Holding an Acidic Edge and a Small-Residue Loop: A Nanobody Against a Glutaredoxin Family Protein

How does a binder hold a surface that is acidic on one side and lined with small, mostly nonpolar residues on the other? The acidic side asks for positive charge and hydrogen bonds; the other offers little to grip and may leave little room for bulk. The target posing this problem is a glutaredoxin family protein from Actinomycetes, and the binder is a nanobody. Everything here is computed, not measured: both the structures and the rankings come from a model's own judgment of the interface, and whether any design really binds is unknown.

Target sequence: MAWAPAGRLAVVTREGCQLCVVALETVRRVAAEHDLDVEVVDVDRDPELLARYSEEVPVTFVDGAQHDYWRVDETRLRAALERS
Starting nanobody sequence: QVQLVETGGGLVQAGGSLRLSCAASGRTSRIAPMAWFRQAPGTEREFVALIAWAGVTVYADSVKGRFVISRDNDKNMAYLQMNSLKSEDTAIYYCGAMIPYGGGLSSDEEEYDYWGQGTQVTVSS

The two are predicted to dock like this:
């Protein structure tokens, strides 16, 4: 079956990506405030993900929808989780 | 730390309908995909349907067009509406829930972290 976010928060990442490290730190900090796990997926381990997201990593999903790519604003992320 | 309780099972005539409910309690903020599996005597537990937090659904081919899975995230409930029931649908139906670690959605029972005790569905001819 094609990949889709299973939970509330997912980040599509790449190994060795500094923007990904920074984005994940922000997402994980906000996730902890909401008692949420972060679904972390390696874009290079799935050909479908690579085709869809390779130029956009890191890609953040909130409640099944693409929220941000490259950088994550902590305030906007909190607002998105609280709107749901 | 998550408990799942199925309700709604029973005896129903072929061609009839039944609605199963699954209530999740405990630390439910950590679970997201919820699913129904079923098991008839002498068989392996079989995937029926799943639903992600945001409503993406996957169905087994044998139930497509007849069964509808849905969820209410505010109440931590999942539902399985079963229509046009056949004798082959007779089984114990189990609710499962999964912590989304990064593997995405799965129809494999081994990926599900929590299970209910099951509810019997019996379809008579």

Residues are numbered sequentially along each chain as shown. In the starting model, the binder's CDR1 faces the target's acidic stretch: R27 forms a salt bridge with D35, S29 hydrogen-bonds to D35, and R30 forms a salt bridge with D37. In CDR2, W53 lies against the target's G7, R8 and D63, and its backbone pairs with that of A6. From CDR3, P100 and L105 both reach A6. This design is the first reference. A mutant takes over as the reference only if it is predicted to rank higher; otherwise the reference stands.

Problem: Evaluate the effect on affinity of two replacements made together, R30→K in CDR1 and P100→A in CDR3.
Solution: Affinity is predicted to increase, and this mutant becomes the reference. R30 pairs with the target's D37 alone, while K30 forms salt bridges with both D35 and D37. P100 rests against A6, G7 and E39; A100 only grazes D37. The added charge pairing probably helps, but the two replacements are not separated, so neither earns the credit.

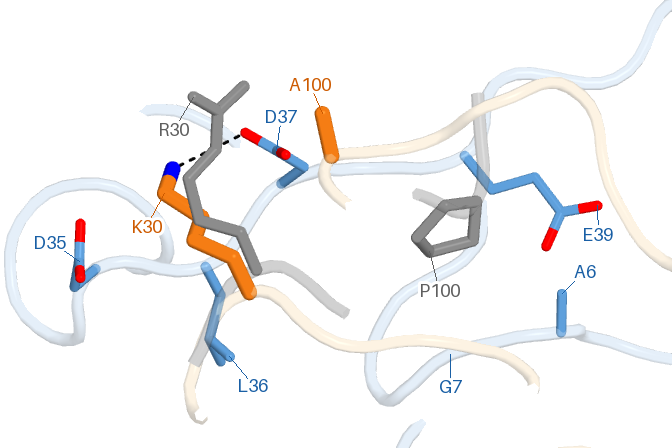
R30→K and P100→A in close-up, old side chains gray, new ones orange, and the target's A6, G7, D35, L36, D37 and E39 blue. Throughout, dashed lines are the polar contacts of just the one model drawn; the discussion ignores those that don't recur across predictions.

Problem: How should the G104→S mutant, changed in CDR3, be ranked against the reference?
Solution: Below the reference, by prediction. G104 sits lightly near the target's A6 and E39. With S104 the model commits to no clear placement, so the new contacts cannot be read. Serine adds a side chain where glycine has none, and that extra size may be unwelcome here.

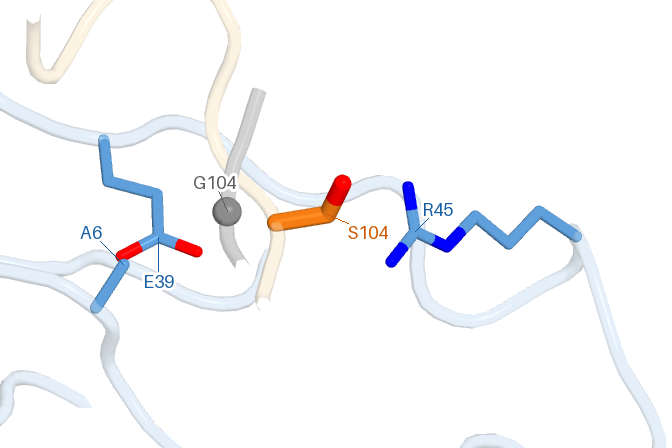
G104→S in close-up, with the target's A6, E39 and R45.

Problem: Is W53→R, in CDR2, expected to be affinity-enhancing or affinity-reducing?
Solution: Expected to be strongly reducing. W53 covers the target's G7, R8 and D63 and pairs through its backbone with A6. The R53 mutant has no pose the model trusts. Arginine is long and charged but lacks an aromatic ring, which is probably what this position misses.

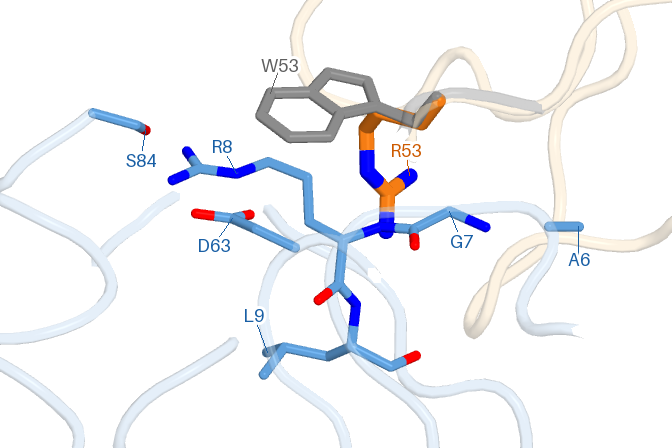
W53→R laid onto the earlier design's pose, with the target's A6, G7, R8, L9, D63 and S84.

Problem: Is binding to the target enhanced by G102→D, in CDR3?
Solution: No, it is predicted to be essentially unaltered, and the replacement is not carried forward. G102 has no steady contact with the target. D102 makes only slight contact with E39 and V40, while L105 stops touching M1. So little new contact is in keeping with a flat result.

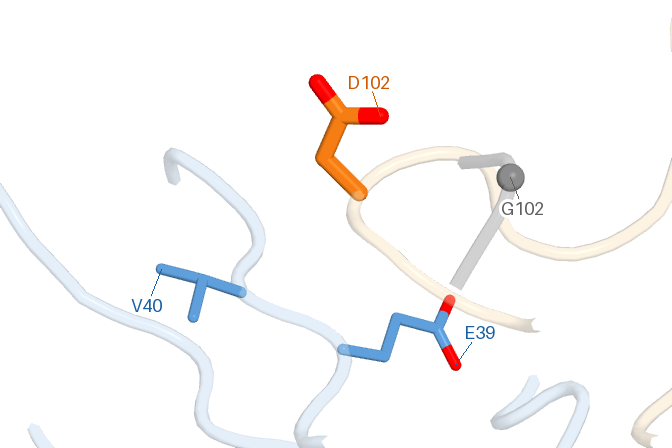
G102→D in close-up, the old binder laid onto the new pose, with the target's E39 and V40.

Problem: Would A32→M in CDR1 together with G104→N in CDR3 be a gain or a loss for binding?
Solution: A loss, and a large one, by prediction. A32 rests on the target's A6, and G104 lies close to A6 and E39. The double mutant gets no dependable pose. Both new side chains are much larger than the old ones, so crowding is a reasonable suspicion, but the pair cannot be untangled.

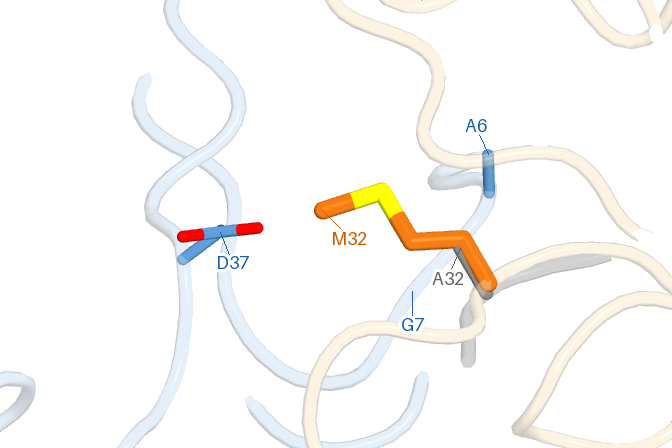
A32→M in close-up, with the target's A6, G7 and D37.

Problem: Which direction does binding move with S29→Y, in CDR1?
Solution: Sharply downward, by prediction. The S29 side chain hydrogen-bonds to D35, to both its side chain and its backbone. For Y29 the model finds no placement it can stand behind. Tyrosine keeps a hydroxyl group but is far bulkier, so size is the likelier trouble.

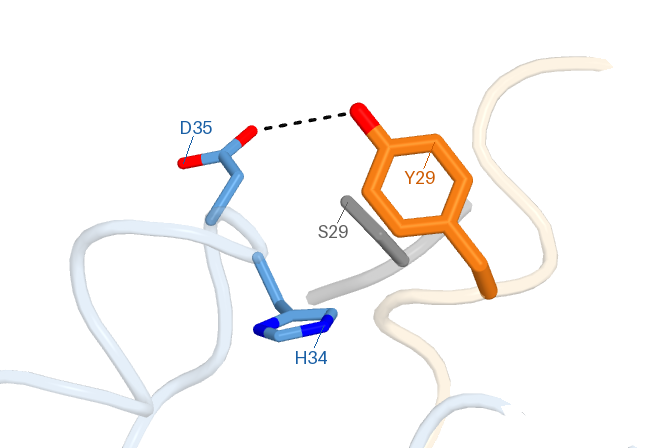
S29→Y in close-up, with the target's H34 and D35.

Problem: Evaluate the effect on affinity of W53→K and V56→T, both in CDR2.
Solution: Affinity is predicted to decrease greatly. W53 lies over G7, R8 and D63, and V56 touches A4. In the mutant, neither new residue is placed with confidence. Lysine, like the arginine tried earlier, brings charge without an aromatic ring. That may account for much of the drop, though the share owed to V56→T is unknown.

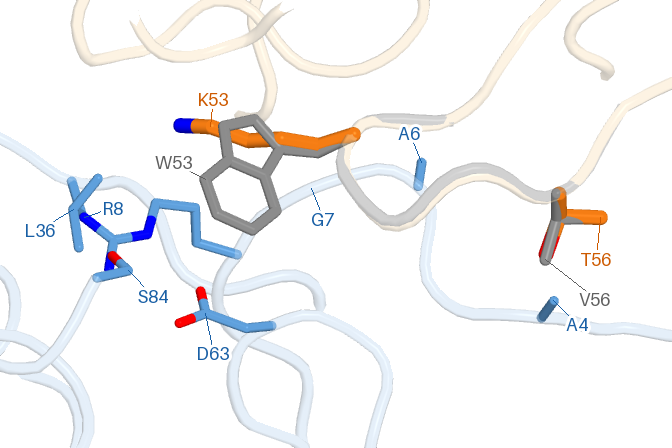
W53→K and V56→T laid onto the earlier design's pose, with the target's A4, A6, G7, R8, L36, D63 and S84.

Problem: How should the L105→H mutant, changed in CDR3, be ranked against the reference?
Solution: Far below the reference, by prediction. L105 rests against M1, A4 and A6, a nonpolar patch on the target. H105 leaves the model without a settled pose. Histidine is more polar than leucine, which probably suits such neighbors poorly.

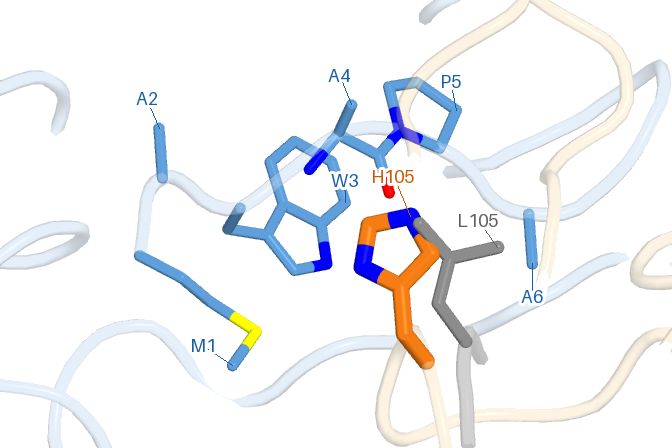
L105→H in close-up, with the target's M1, A2, W3, A4, P5 and A6.

Problem: Is W53→Y, in CDR2, expected to be affinity-enhancing or affinity-reducing?
Solution: Expected to be neither, so W53 stays. Y53 keeps the backbone pairing with A6 and the contacts with G7, R8 and D63, and adds a hydrogen bond to R8. Tyrosine is aromatic, as tryptophan is, which may be why it is tolerated where arginine is not.

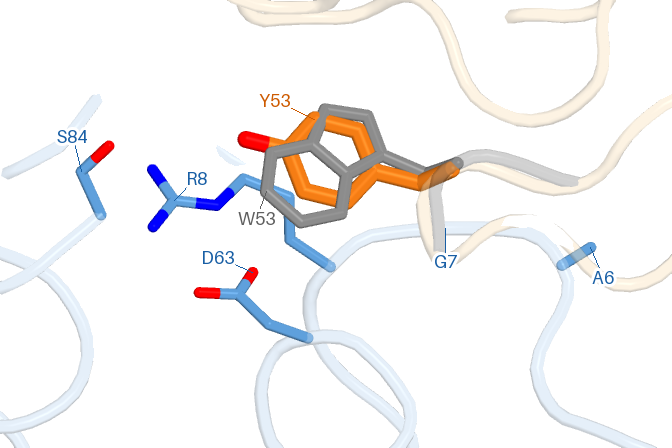
W53→Y in close-up, with the target's A6, G7, R8, D63 and S84.

Problem: Is binding to the target enhanced by K30→S, in CDR1?
Solution: No, it is predicted to be severely diminished. K30 forms salt bridges with D35 and D37. The S30 mutant has no reliable pose. Serine is short and uncharged, so it cannot replace those salt bridges, a likely reason for the fall.

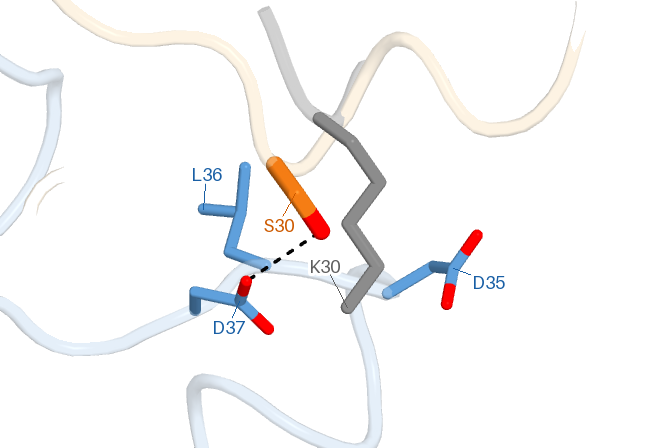
K30→S in close-up, with the target's D35, L36 and D37.

Problem: Would W53→R in CDR2 together with A100→L in CDR3 be a gain or a loss for binding?
Solution: A heavy loss, by prediction. W53 contributes its broad contact with G7, R8 and D63, while A100 merely brushes D37. The model cannot place the double mutant convincingly. W53→R alone is already predicted to be very damaging, so it may suffice to explain this result; what A100→L does remains hidden.

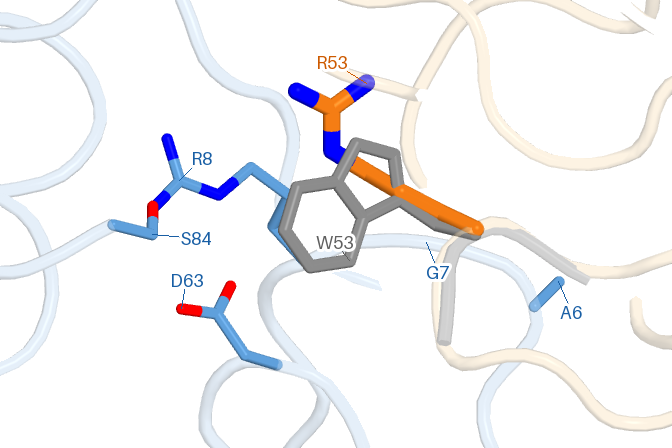
W53→R laid onto the earlier design's pose, with the target's A6, G7, R8, D63 and S84.

Problem: Which direction does binding move with A100→T, in CDR3?
Solution: Nowhere; it is predicted to stay flat, and A100 is kept. A100 has only a glancing contact with D37, and T100 has no steady contact with the target at all. With so little at stake, a flat result is unsurprising.

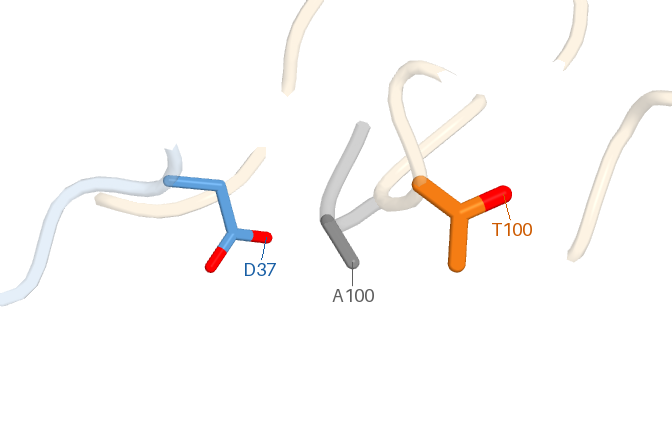
A100→T in close-up, with the target's D37.

Problem: Evaluate the effect on affinity of S29→P in CDR1 and Y101→A in CDR3, made together.
Solution: Affinity is predicted to drop steeply. S29 hydrogen-bonds to D35, and Y101 rests against D37. Neither replacement has a trustworthy placement. Proline's side chain cannot form hydrogen bonds, and alanine is much smaller than tyrosine, so either change could hurt; the mutant does not show which matters more.

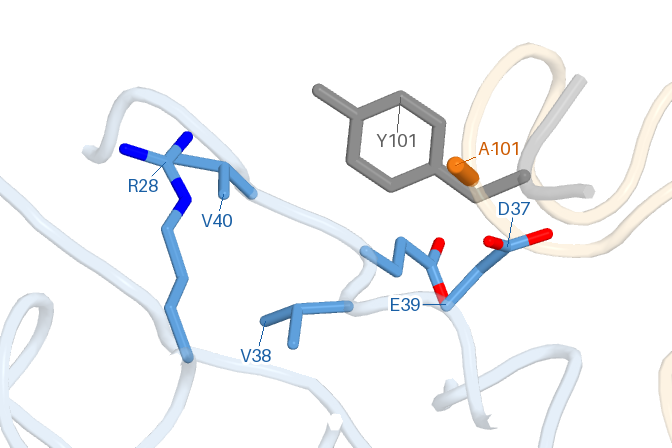
Y101→A in close-up, with the target's R28, D37, V38, E39 and V40.

Problem: How should the R27→L mutant, changed in CDR1, be ranked against the reference?
Solution: Below the reference, by prediction. R27 forms a salt bridge with D35, but L27 has only a faint contact there, and L105 loses its touch on M1. Leucine carries no charge to pair with the aspartate, which probably explains the decline.

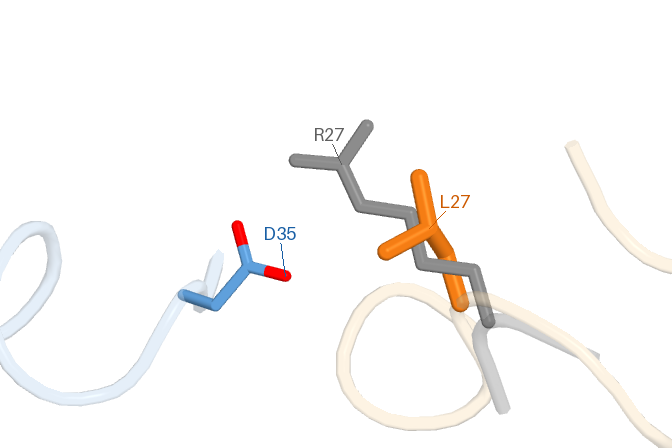
R27→L in close-up, with the target's D35.

Problem: Is L105→F, in CDR3, expected to be affinity-enhancing or affinity-reducing?
Solution: Expected to be strongly reducing. L105 touches M1, A4 and A6; with F105 the model offers no firm pose. Phenylalanine is nonpolar too, so nonpolar character alone is not enough. Its larger, aromatic side chain may fit less well.

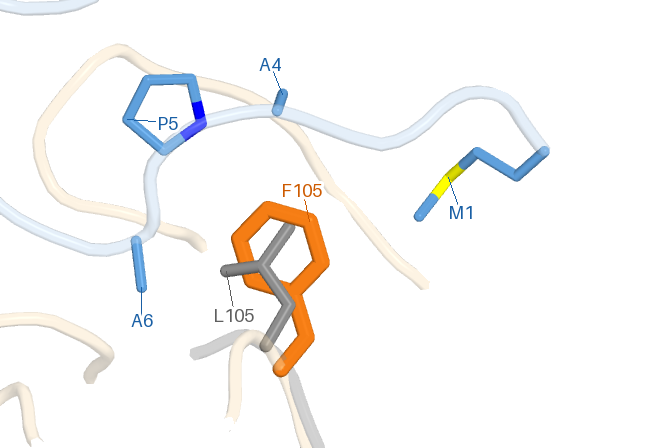
L105→F in close-up, with the target's M1, A4, P5 and A6.

Problem: Is binding to the target enhanced by L105→I, in CDR3?
Solution: No, it is predicted to be diminished. Yet I105 still touches M1, A4 and A6, its backbone pairs with that of A4, and the backbone of G104 gains a hydrogen bond to E39. The one listed loss is Y101's contact with D37. These contacts do not readily explain the lower rank.

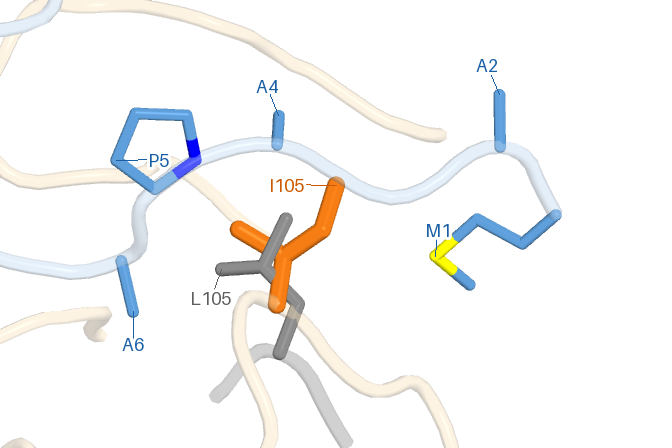
L105→I in close-up, with the target's M1, A2, A4, P5 and A6.

Problem: Would I99→R, in CDR3, be a gain or a loss for binding?
Solution: A gain, by prediction, and R99 enters the reference. I99 has no steady contact with the target in the reference, whereas R99 forms a salt bridge with D37. Y101 gives up its own contact with D37. Opposite charges meeting at D37 probably outweigh that loss.

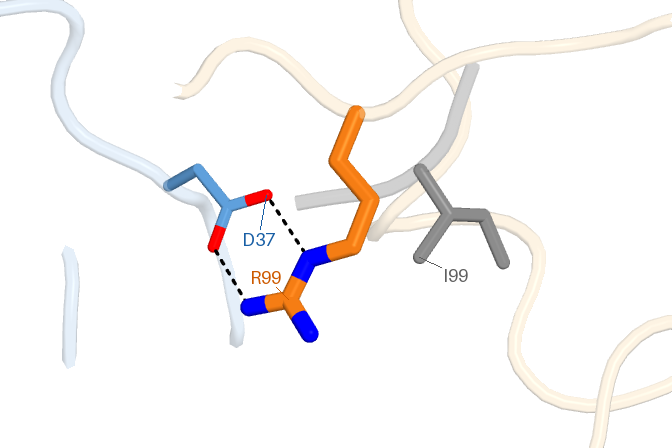
I99→R in close-up, with the target's D37.

Problem: Which direction does binding move with G102→D, in CDR3, now that R99 is in place?
Solution: Upward, by prediction, and the mutant becomes the reference. G102 only skims E39 and V40. The D102 side chain now hydrogen-bonds to the backbone of V40, and its own backbone hydrogen-bonds to R45. These bonds probably help. The same replacement is predicted to be flat when I99 is present, so context matters, though the contacts do not show how R99 changes the result.

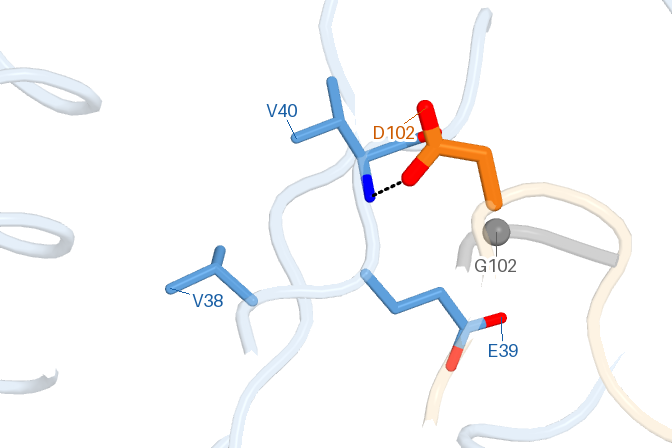
G102→D in close-up, with the target's V38, E39 and V40.

The last reference is the best design overall, predicted to rank far above the start. It carries R30→K, P100→A, I99→R and G102→D.

Final nanobody sequence: QVQLVETGGGLVQAGGSLRLSCAASGRTSKIAPMAWFRQAPGTEREFVALIAWAGVTVYADSVKGRFVISRDNDKNMAYLQMNSLKSEDTAIYYCGAMRAYDGGLSSDEEEYDYWGQGTQVTVSS

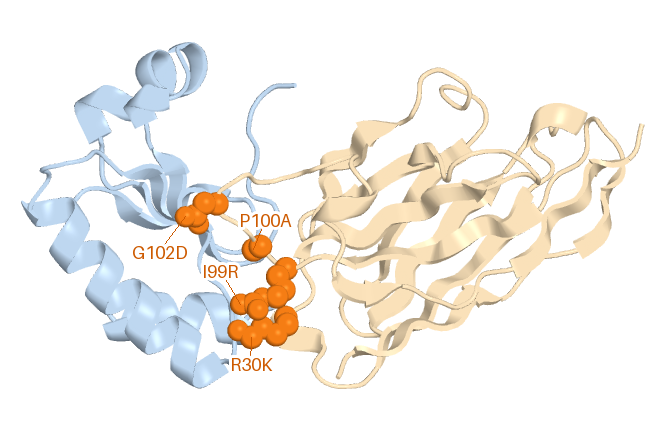
The whole final complex, target pale blue and binder pale orange, with the side chains that differ from the start shown as orange spheres.

What does this target want from a binder? Along its acidic stretch, the predictions favor positive charge: R27 facing D35, K30 facing D35 and D37, and R99 facing D37. Losing the charge at position 27 or 30 is predicted to cost affinity. Between them, a small side chain that can hydrogen-bond, S29, is favored over tyrosine; proline also fares badly there, though only alongside Y101→A. Against G7, R8 and D63, position 53 calls for an aromatic residue, tryptophan or tyrosine. Arginine is disfavored, and so, it seems, is lysine, tested only with V56→T. Near M1, A4 and A6, leucine at 105 outranks histidine, phenylalanine and even isoleucine. Aspartate at 102 is favored beside V40 and R45, but only once R99 is present. Position 100 appears forgiving, since alanine and threonine rank level. What should be avoided is bulk in tight places: glycine is preferred to serine at 104, and A32 is best left small, though that advice rests on a double mutant.